Interviewer: The target is a putative PIN family toxin from Chloroflexota: MLRVVLDTNQFVSSVLVRQGLPAQVLDAWRRREFLLITSPFIIAEIRSTLSYPRIRRKYPLTDDDVERLVTLLEQDALVVPDELDVTGAIPADPTDDMVLACAVEGQADLIVSGDHHLLSLGEYQGIPIVTAREFLERLQTAP

The starting binder is a nanobody: DVQLVESGGGLVQPGGSLRLSCAASESDFRFLPIAWYRQGPGEQRELVAVIYPRGGTKYADSVKGRFTISRDNAKNMVYLLMSNLRPEDTAVYYCNRGSRAPWGQGTQVTVSS

Predicted starting complex, target first:
Amino acid sequence: MLRVVLDTNQFVSSVLVRQGLPAQVLDAWRRREFLLITSPFIIAEIRSTLSYPRIRRKYPLTDDDVERLVTLLEQDALVVPDELDVTGAIPADPTDDMVLACAVEGQADLIVSGDHHLLSLGEYQGIPIVTAREFLERLQTAP
Amino acid sequence: DVQLVESGGGLVQPGGSLRLSCAASESDFRFLPIAWYRQGPGEQRELVAVIYPRGGTKYADSVKGRFTISRDNAKNMVYLLMSNLRPEDTAVYYCNRGSRAPWGQGTQVTVSS
Repeated sequence: MLRVVLDTNQFVSSVLVRQGLPAQVLDAWRRREFLLITSPFIIAEIRSTLSYPRIRRKYPLTDDDVERLVTLLEQDALVVPDELDVTGAIPADPTDDMVLACAVEGQADLIVSGDHHLLSLGEYQGIPIVTAREFLERLQTAP
Repeated sequence: DVQLVESGGGLVQPGGSLRLSCAASESDFRFLPIAWYRQGPGEQRELVAVIYPRGGTKYADSVKGRFTISRDNAKNMVYLLMSNLRPEDTAVYYCNRGSRAPWGQGTQVTVSS
């Protein structure tokens, strides 16, 4: 079973968008087709992102909905403790370092992201960084 | 909505010291990397220092050896101790958890020459 980190915005898109690639990623997780690796940092970022006024105006989310989602993550994903020291250079955005640290600590097979900064790395310590399309293609072709 | 609030700026002579504070109200603060940025007159905002949840730190080359970032997770505080200040350190200083998060008002540091 593939061990997969979804970056914050990838997971948020998968929860909010009802059709297309983000929805397919969530459906694959619900079907237990991969092991989701996450961390207290990523969960905190998900909670924060789903609380943004622009998100709450567009989607009918309540605080209770967000807390139920966080509980689901804590129960059904593998939550690494964020104990690994950051290994990246000083970046424009230190949140990318936290996603990479989660993947290393959780021994992820791949990182799924739509973020150009992460995607431009190609890989980190042997862990490929791929789009949702590439990820879903790998799931479809796995024996 | 979560806000990070900067304080501790002021006017200081070259060679002086200041300690900036970053206060958070967010309950998940202890899981977040926090960074100090600065923006001088007519300049782009630049990263100065980062502290990660476990206490690892990184510094811009221009401040290494003079600035120290630290955190107190029990108080939801991050500090920037600035020593041996120079006129070129004059800027508005901001704390943030990433360049994509909303910016606060910042705190002005002026090093007069």

How does it sit?

Designer: All structures and outcomes here are computed, with no experimental check, and numbering runs sequentially along each chain. In CDR1, D28 pairs with target R47, while F31, L32 and P33 cover target P40, F41, P94 and M98. CDR2's Y52 hydrogen-bonds to target D97, and framework L47 meets target I90. CDR3's R97 reaches target E45 and S48. This is the parent until a design improves on it.

Interviewer: Does P53L gain or lose affinity?

Designer: It is predicted to lose affinity. This CDR2 proline rests against target M98, and with leucine no reliable pose emerges. Proline's ring may hold the loop in shape.

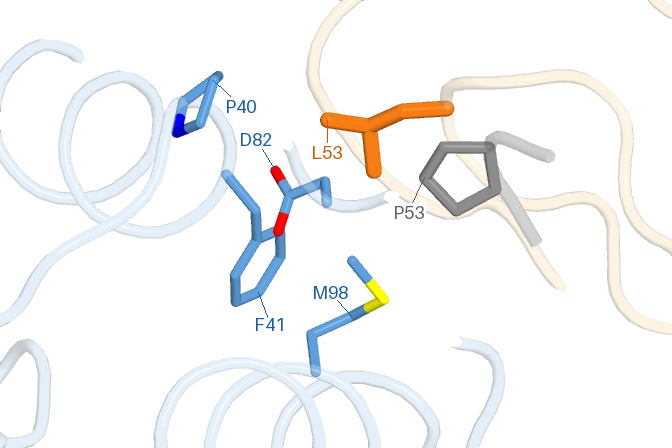
P53L near target F41 and M98, with the old side chain gray, the new orange and target residues blue. Only one of the repeated predictions is pictured each time, with dashes for its possible hydrogen bonds; some don't hold up in repeat predictions, and the text doesn't count them.

Interviewer: Would F31L/P33A/Y52F hold on more firmly?

Designer: No, far less firmly in the prediction, with no convincing placement. The CDR1 substitutions shrink side chains covering target P40 and F41, and phenylalanine lacks the hydroxyl that bonds to target D97. Any could contribute.

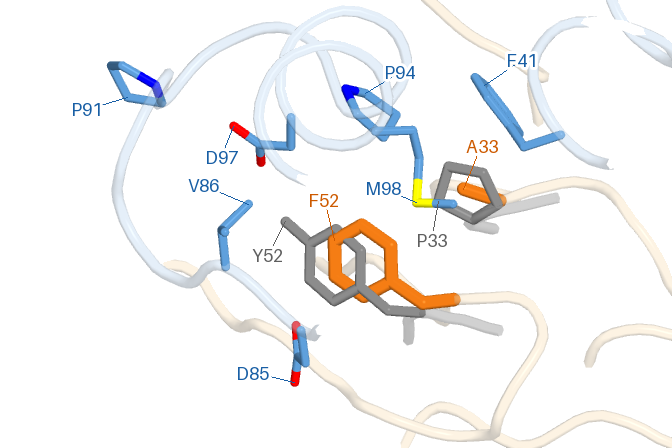
Y52F and P33A near target F41, P94, D97 and M98.

Interviewer: Does D28A/Y52V/R97W damage the interface?

Designer: Yes, predicted binding suffers badly, and the pose is uncertain. All three CDRs give up a polar group, so the parent's links to target R47, D97 and E45 are probably lost together.

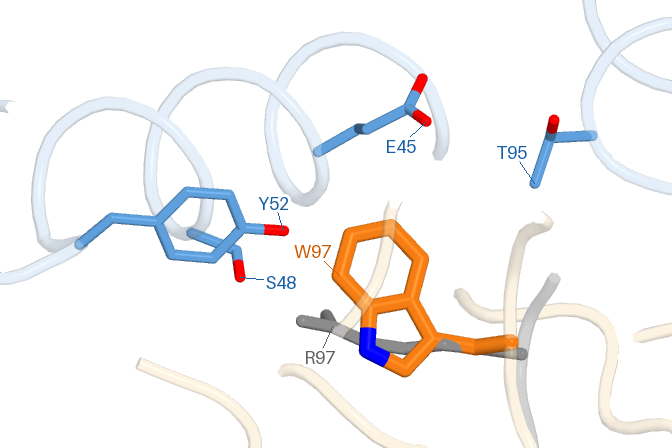
R97W near target E45 and S48.

Interviewer: Which way does binding move with L32F/G56R/G98R?

Designer: Upward in the prediction, making this the parent. Leucine touches only target F41, whereas phenylalanine also covers A44 and E45. The arginines replace largely idle glycines: CDR2's R56 bonds to the target's E83 backbone, and CDR3's R98 pairs with target E45. Their shares of the gain cannot be separated.

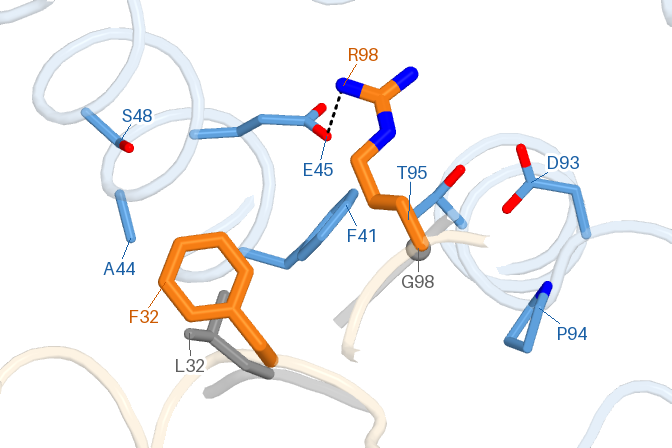
L32F and G98R near target F41, A44, E45 and T95.

Interviewer: Does D28E/P33H/R56N/R100H make a weaker binder?

Designer: Yes, much weaker, as modelled. E28 keeps the salt bridge to target R47, and N56 bonds to target D85. But H33 loses target M98, and H100 in CDR3 drops arginine's pairing with target D93. Histidine may fit the proline's niche poorly.

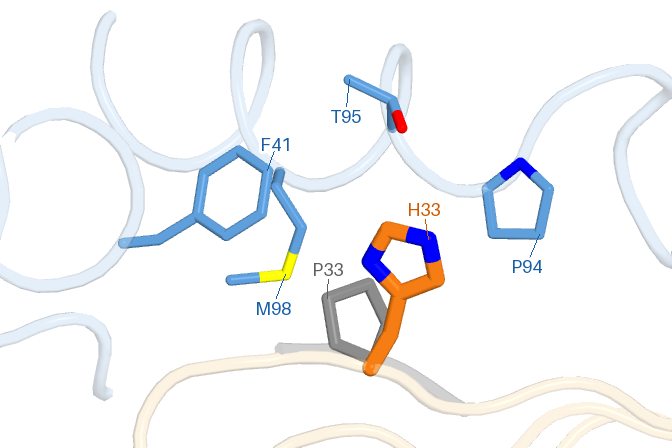
P33H near target F41, P94, T95 and M98.

Interviewer: Does affinity rise or fall with D28T?

Designer: Predicted affinity falls, so the parent stays. Threonine is uncharged and loses the salt bridge to target R47, which a new bond from binder S99 to target D93 apparently cannot offset. This lone substitution argues for an acid here.

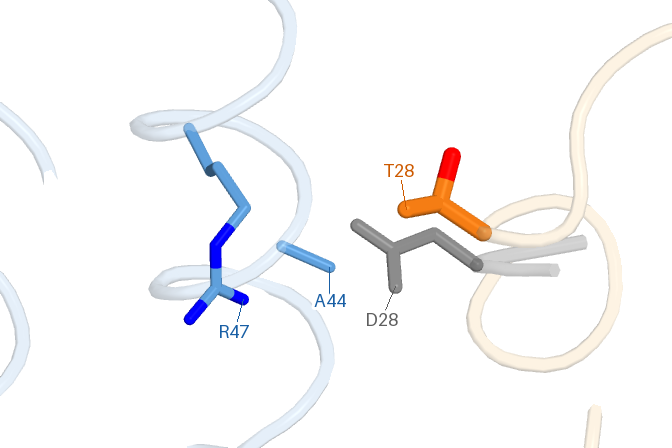
D28T near target A44 and R47.

Interviewer: Would P33R give a firmer grip?

Designer: No, a far looser one is expected. Arginine gains a salt bridge to target D97 and a bond to the target's P94 backbone, but leaves target F41. Binder V50, Y52 and R54 lose contacts too. A long, charged side chain seems to disturb this snug, mostly hydrophobic spot.

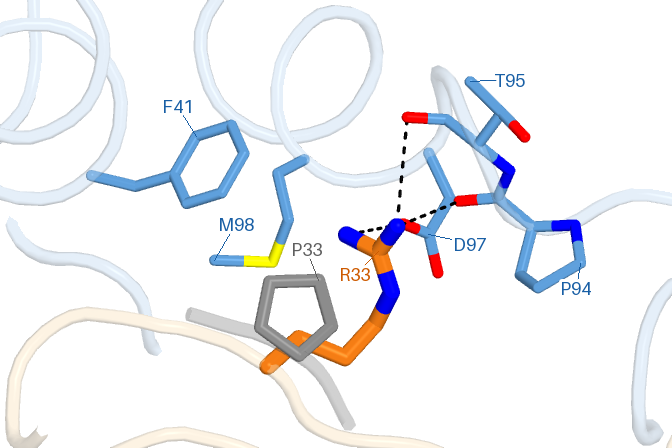
P33R near target F41, P94, D97 and M98.

Interviewer: Does F32L/A35V/R56G/R100M harm binding?

Designer: Yes, it likely suffers severely, with no dependable pose. The design removes the ring over target F41 and the arginines facing target E83 and D93, and enlarges a CDR1 residue that grazes target P94. The cause is unresolved.

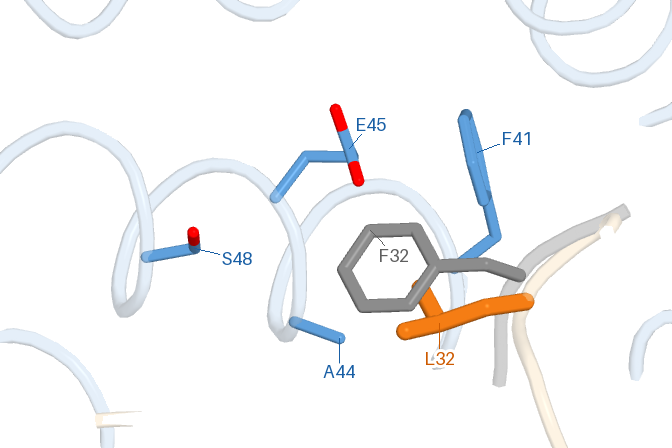
F32L near target F41, A44 and E45.

Interviewer: Where does F32L/R56S/R98G/S99P take binding?

Designer: Nowhere; predicted binding stays about flat, and the parent is kept. L32 retreats to target F41 alone, S56 loses its hold on the target, and G98 gives up target E45, while P99 settles against target D93. Either proline compensates or those contacts matter less than they appear to.

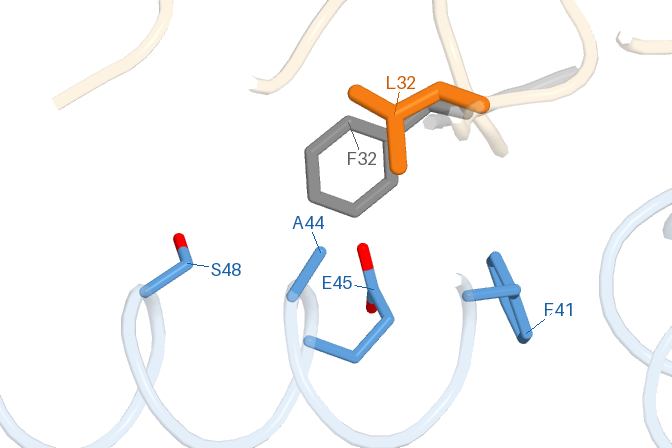
F32L near target F41, A44 and E45.

Interviewer: Is D28G/F32A/R56K/R97V a weaker binder?

Designer: Yes, far weaker by prediction. G28 releases target R47, A32 touches only target F41, and V97 cannot bond to target S48. K56 retains just target D85. Much of the hold on the target's helix disappears at once, plausibly explaining the drop.

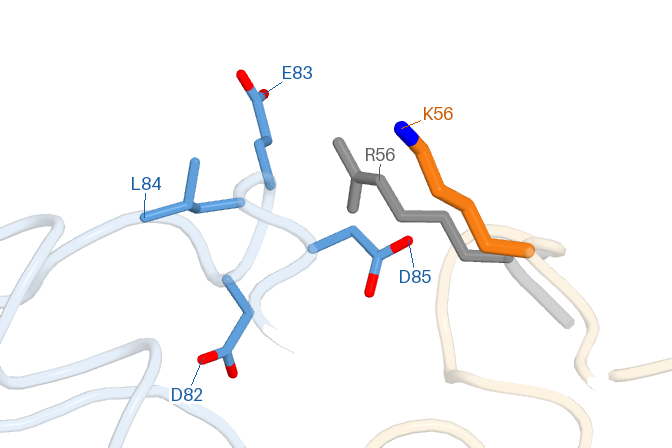
R56K near target E83, L84 and D85.

Interviewer: Does F32L/Y59H/R97F gain or lose affinity?

Designer: It loses a great deal of predicted affinity. L32 covers less of the helix, and in CDR2, H59 skims target I90 as tyrosine does. F97 loses the bond to target S48. Since an earlier design tolerates leucine at 32, I suspect the missing arginine, though it isn't isolated.

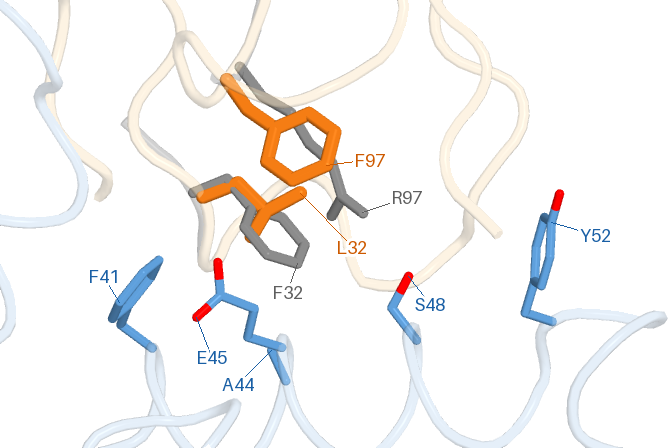
F32L and R97F near target F41, E45 and S48.

Interviewer: Would Y59I hold the target more firmly?

Designer: Yes, more firmly in the model, and it becomes the parent. Both side chains only brush target I90, so local contacts don't explain it. Elsewhere, binder R97 pairs with target E45 and S99 meets target D93, suggesting an indirect effect.

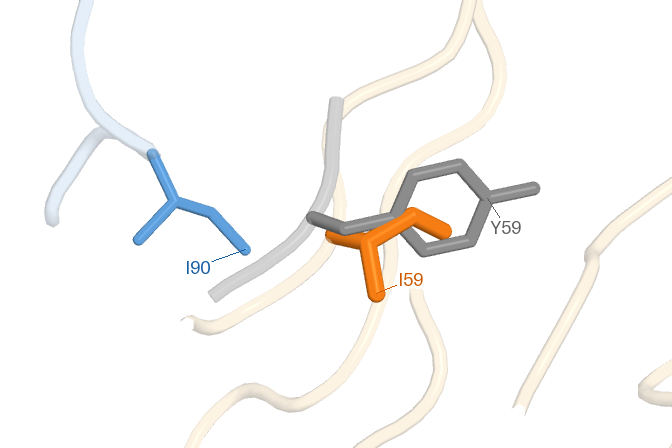
Y59I near target I90.

Interviewer: Does D28S/Y52N/R54G/R97Y hurt the interface?

Designer: Yes, binding likely suffers greatly. S28 loses target R47, N52 loses target D97, G54 lets go of target P81 and E83, and Y97 abandons target E45 and S48. Binder K58 also loses its salt bridge to target D97. Polar anchors vanish across all three CDRs.

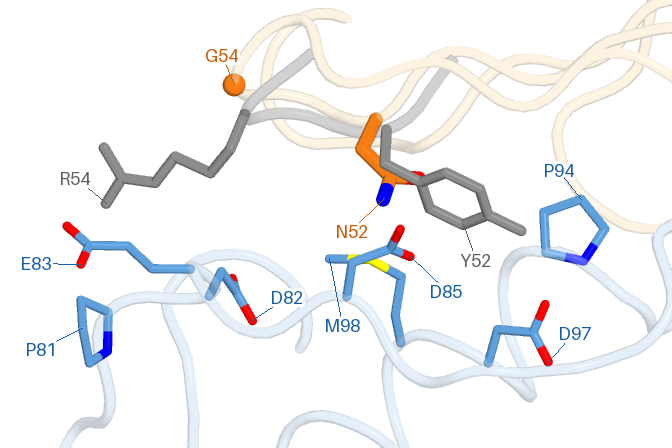
Y52N and R54G near target P81, E83, D97 and M98.

Interviewer: Which direction does R56V/I59D/S99G/R100N move binding?

Designer: Downward, as computed. V56 still touches target D85 but cannot pair with its charge, D59 leaves target I90, and G99 and N100 largely release target D93. Removing two positive charges and adding a negative one probably suits this acidic surface poorly.

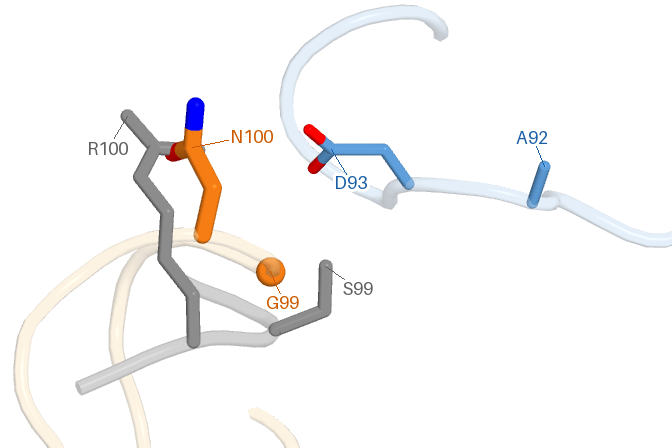
S99G and R100N near target A92 and D93.

Interviewer: Does P53L/R54N/R56Y weaken the binder?

Designer: Yes, it is predicted to be far weaker, with no trustworthy pose. CDR2 loses the proline against target M98 and two arginines along the target's acidic P81 to D85 stretch. P53L is unfavorable alone, and the others may compound it.

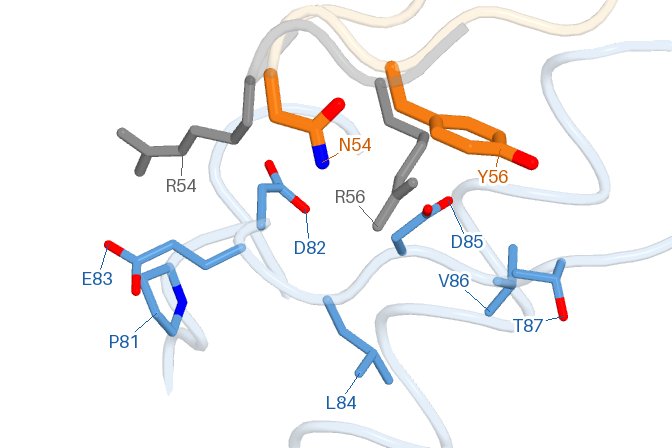
R54N and R56Y near target P81, E83 and D85.

Interviewer: What happens to affinity with D28R/P33I/R54E?

Designer: Predicted affinity drops sharply, and no pose is secure. In the parent's arrangement, R28 would face target R47 and E54 would face target E83, both like-charge pairings. Branched I33 might also crowd target F41.

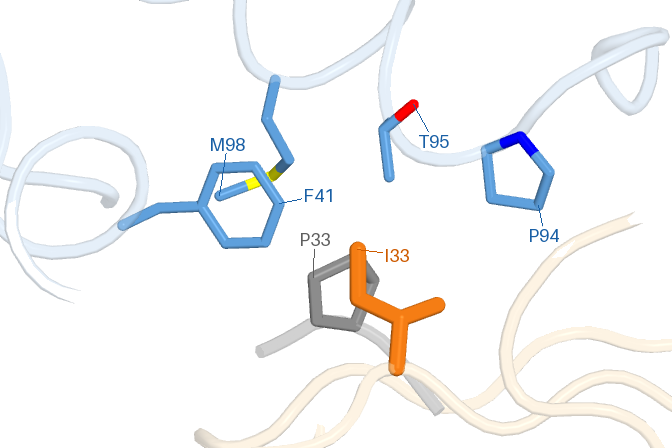
P33I near target F41, P94 and M98.

Interviewer: Would D28E/R56G/I59Y/R98G hold on more firmly?

Designer: Yes, more firmly by prediction, so it replaces the parent. The longer E28 keeps the salt bridge to target R47 and lies against it, and binder P33 adds target T95. Y59 again skims target I90. The glycines surrender salt bridges to target D85 and E45, so those appear dispensable. The contacts don't clearly explain the gain.

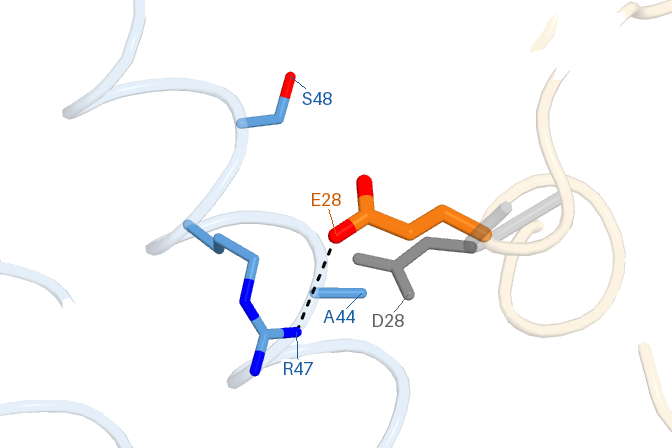
D28E near target A44, R47 and S48.

Interviewer: Which design is best overall?

Designer: That one, with a confidently modelled interface and far better predicted binding than the start: DVQLVESGGGLVQPGGSLRLSCAASESEFRFFPIAWYRQGPGEQRELVAVIYPRGGTKYADSVKGRFTISRDNAKNMVYLLMSNLRPEDTAVYYCNRGSRAPWGQGTQVTVSS

Positions 56, 59 and 98 have all reverted, leaving D28E/L32F as the net change.

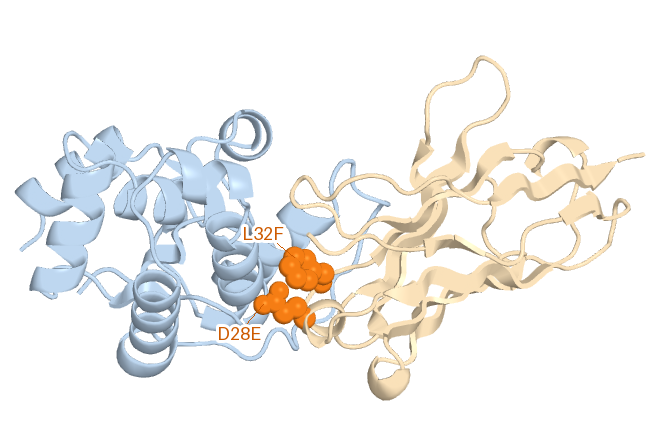
The final complex, target pale blue and binder pale orange, with side chains that differ from the start as orange spheres.

Interviewer: What does this target want from a binder?

Designer: The predictions favor an acid at binder position 28, facing target R47, and compact prolines at 33 and 53, against the target's F41 and M98 patch. Those preferences have single substitutions behind them. Phenylalanines at 31 and 32 cover the neighboring helix, though leucine at 32 can be tolerated.

On evidence from combined substitutions, they also favor keeping binder Y52 for target D97, R54 for target P81 and E83, and R97 for target S48. Binder L47 and K58 hold the target's loop around I90, but neither is varied.

They disfavor bulk at 33 or 53, removing several polar anchors together, and probably like-charge pairings. Extra salt bridges alone are no guide: arginine at 33 makes one while predicted binding falls steeply, and the best design has glycines at 56 and 98.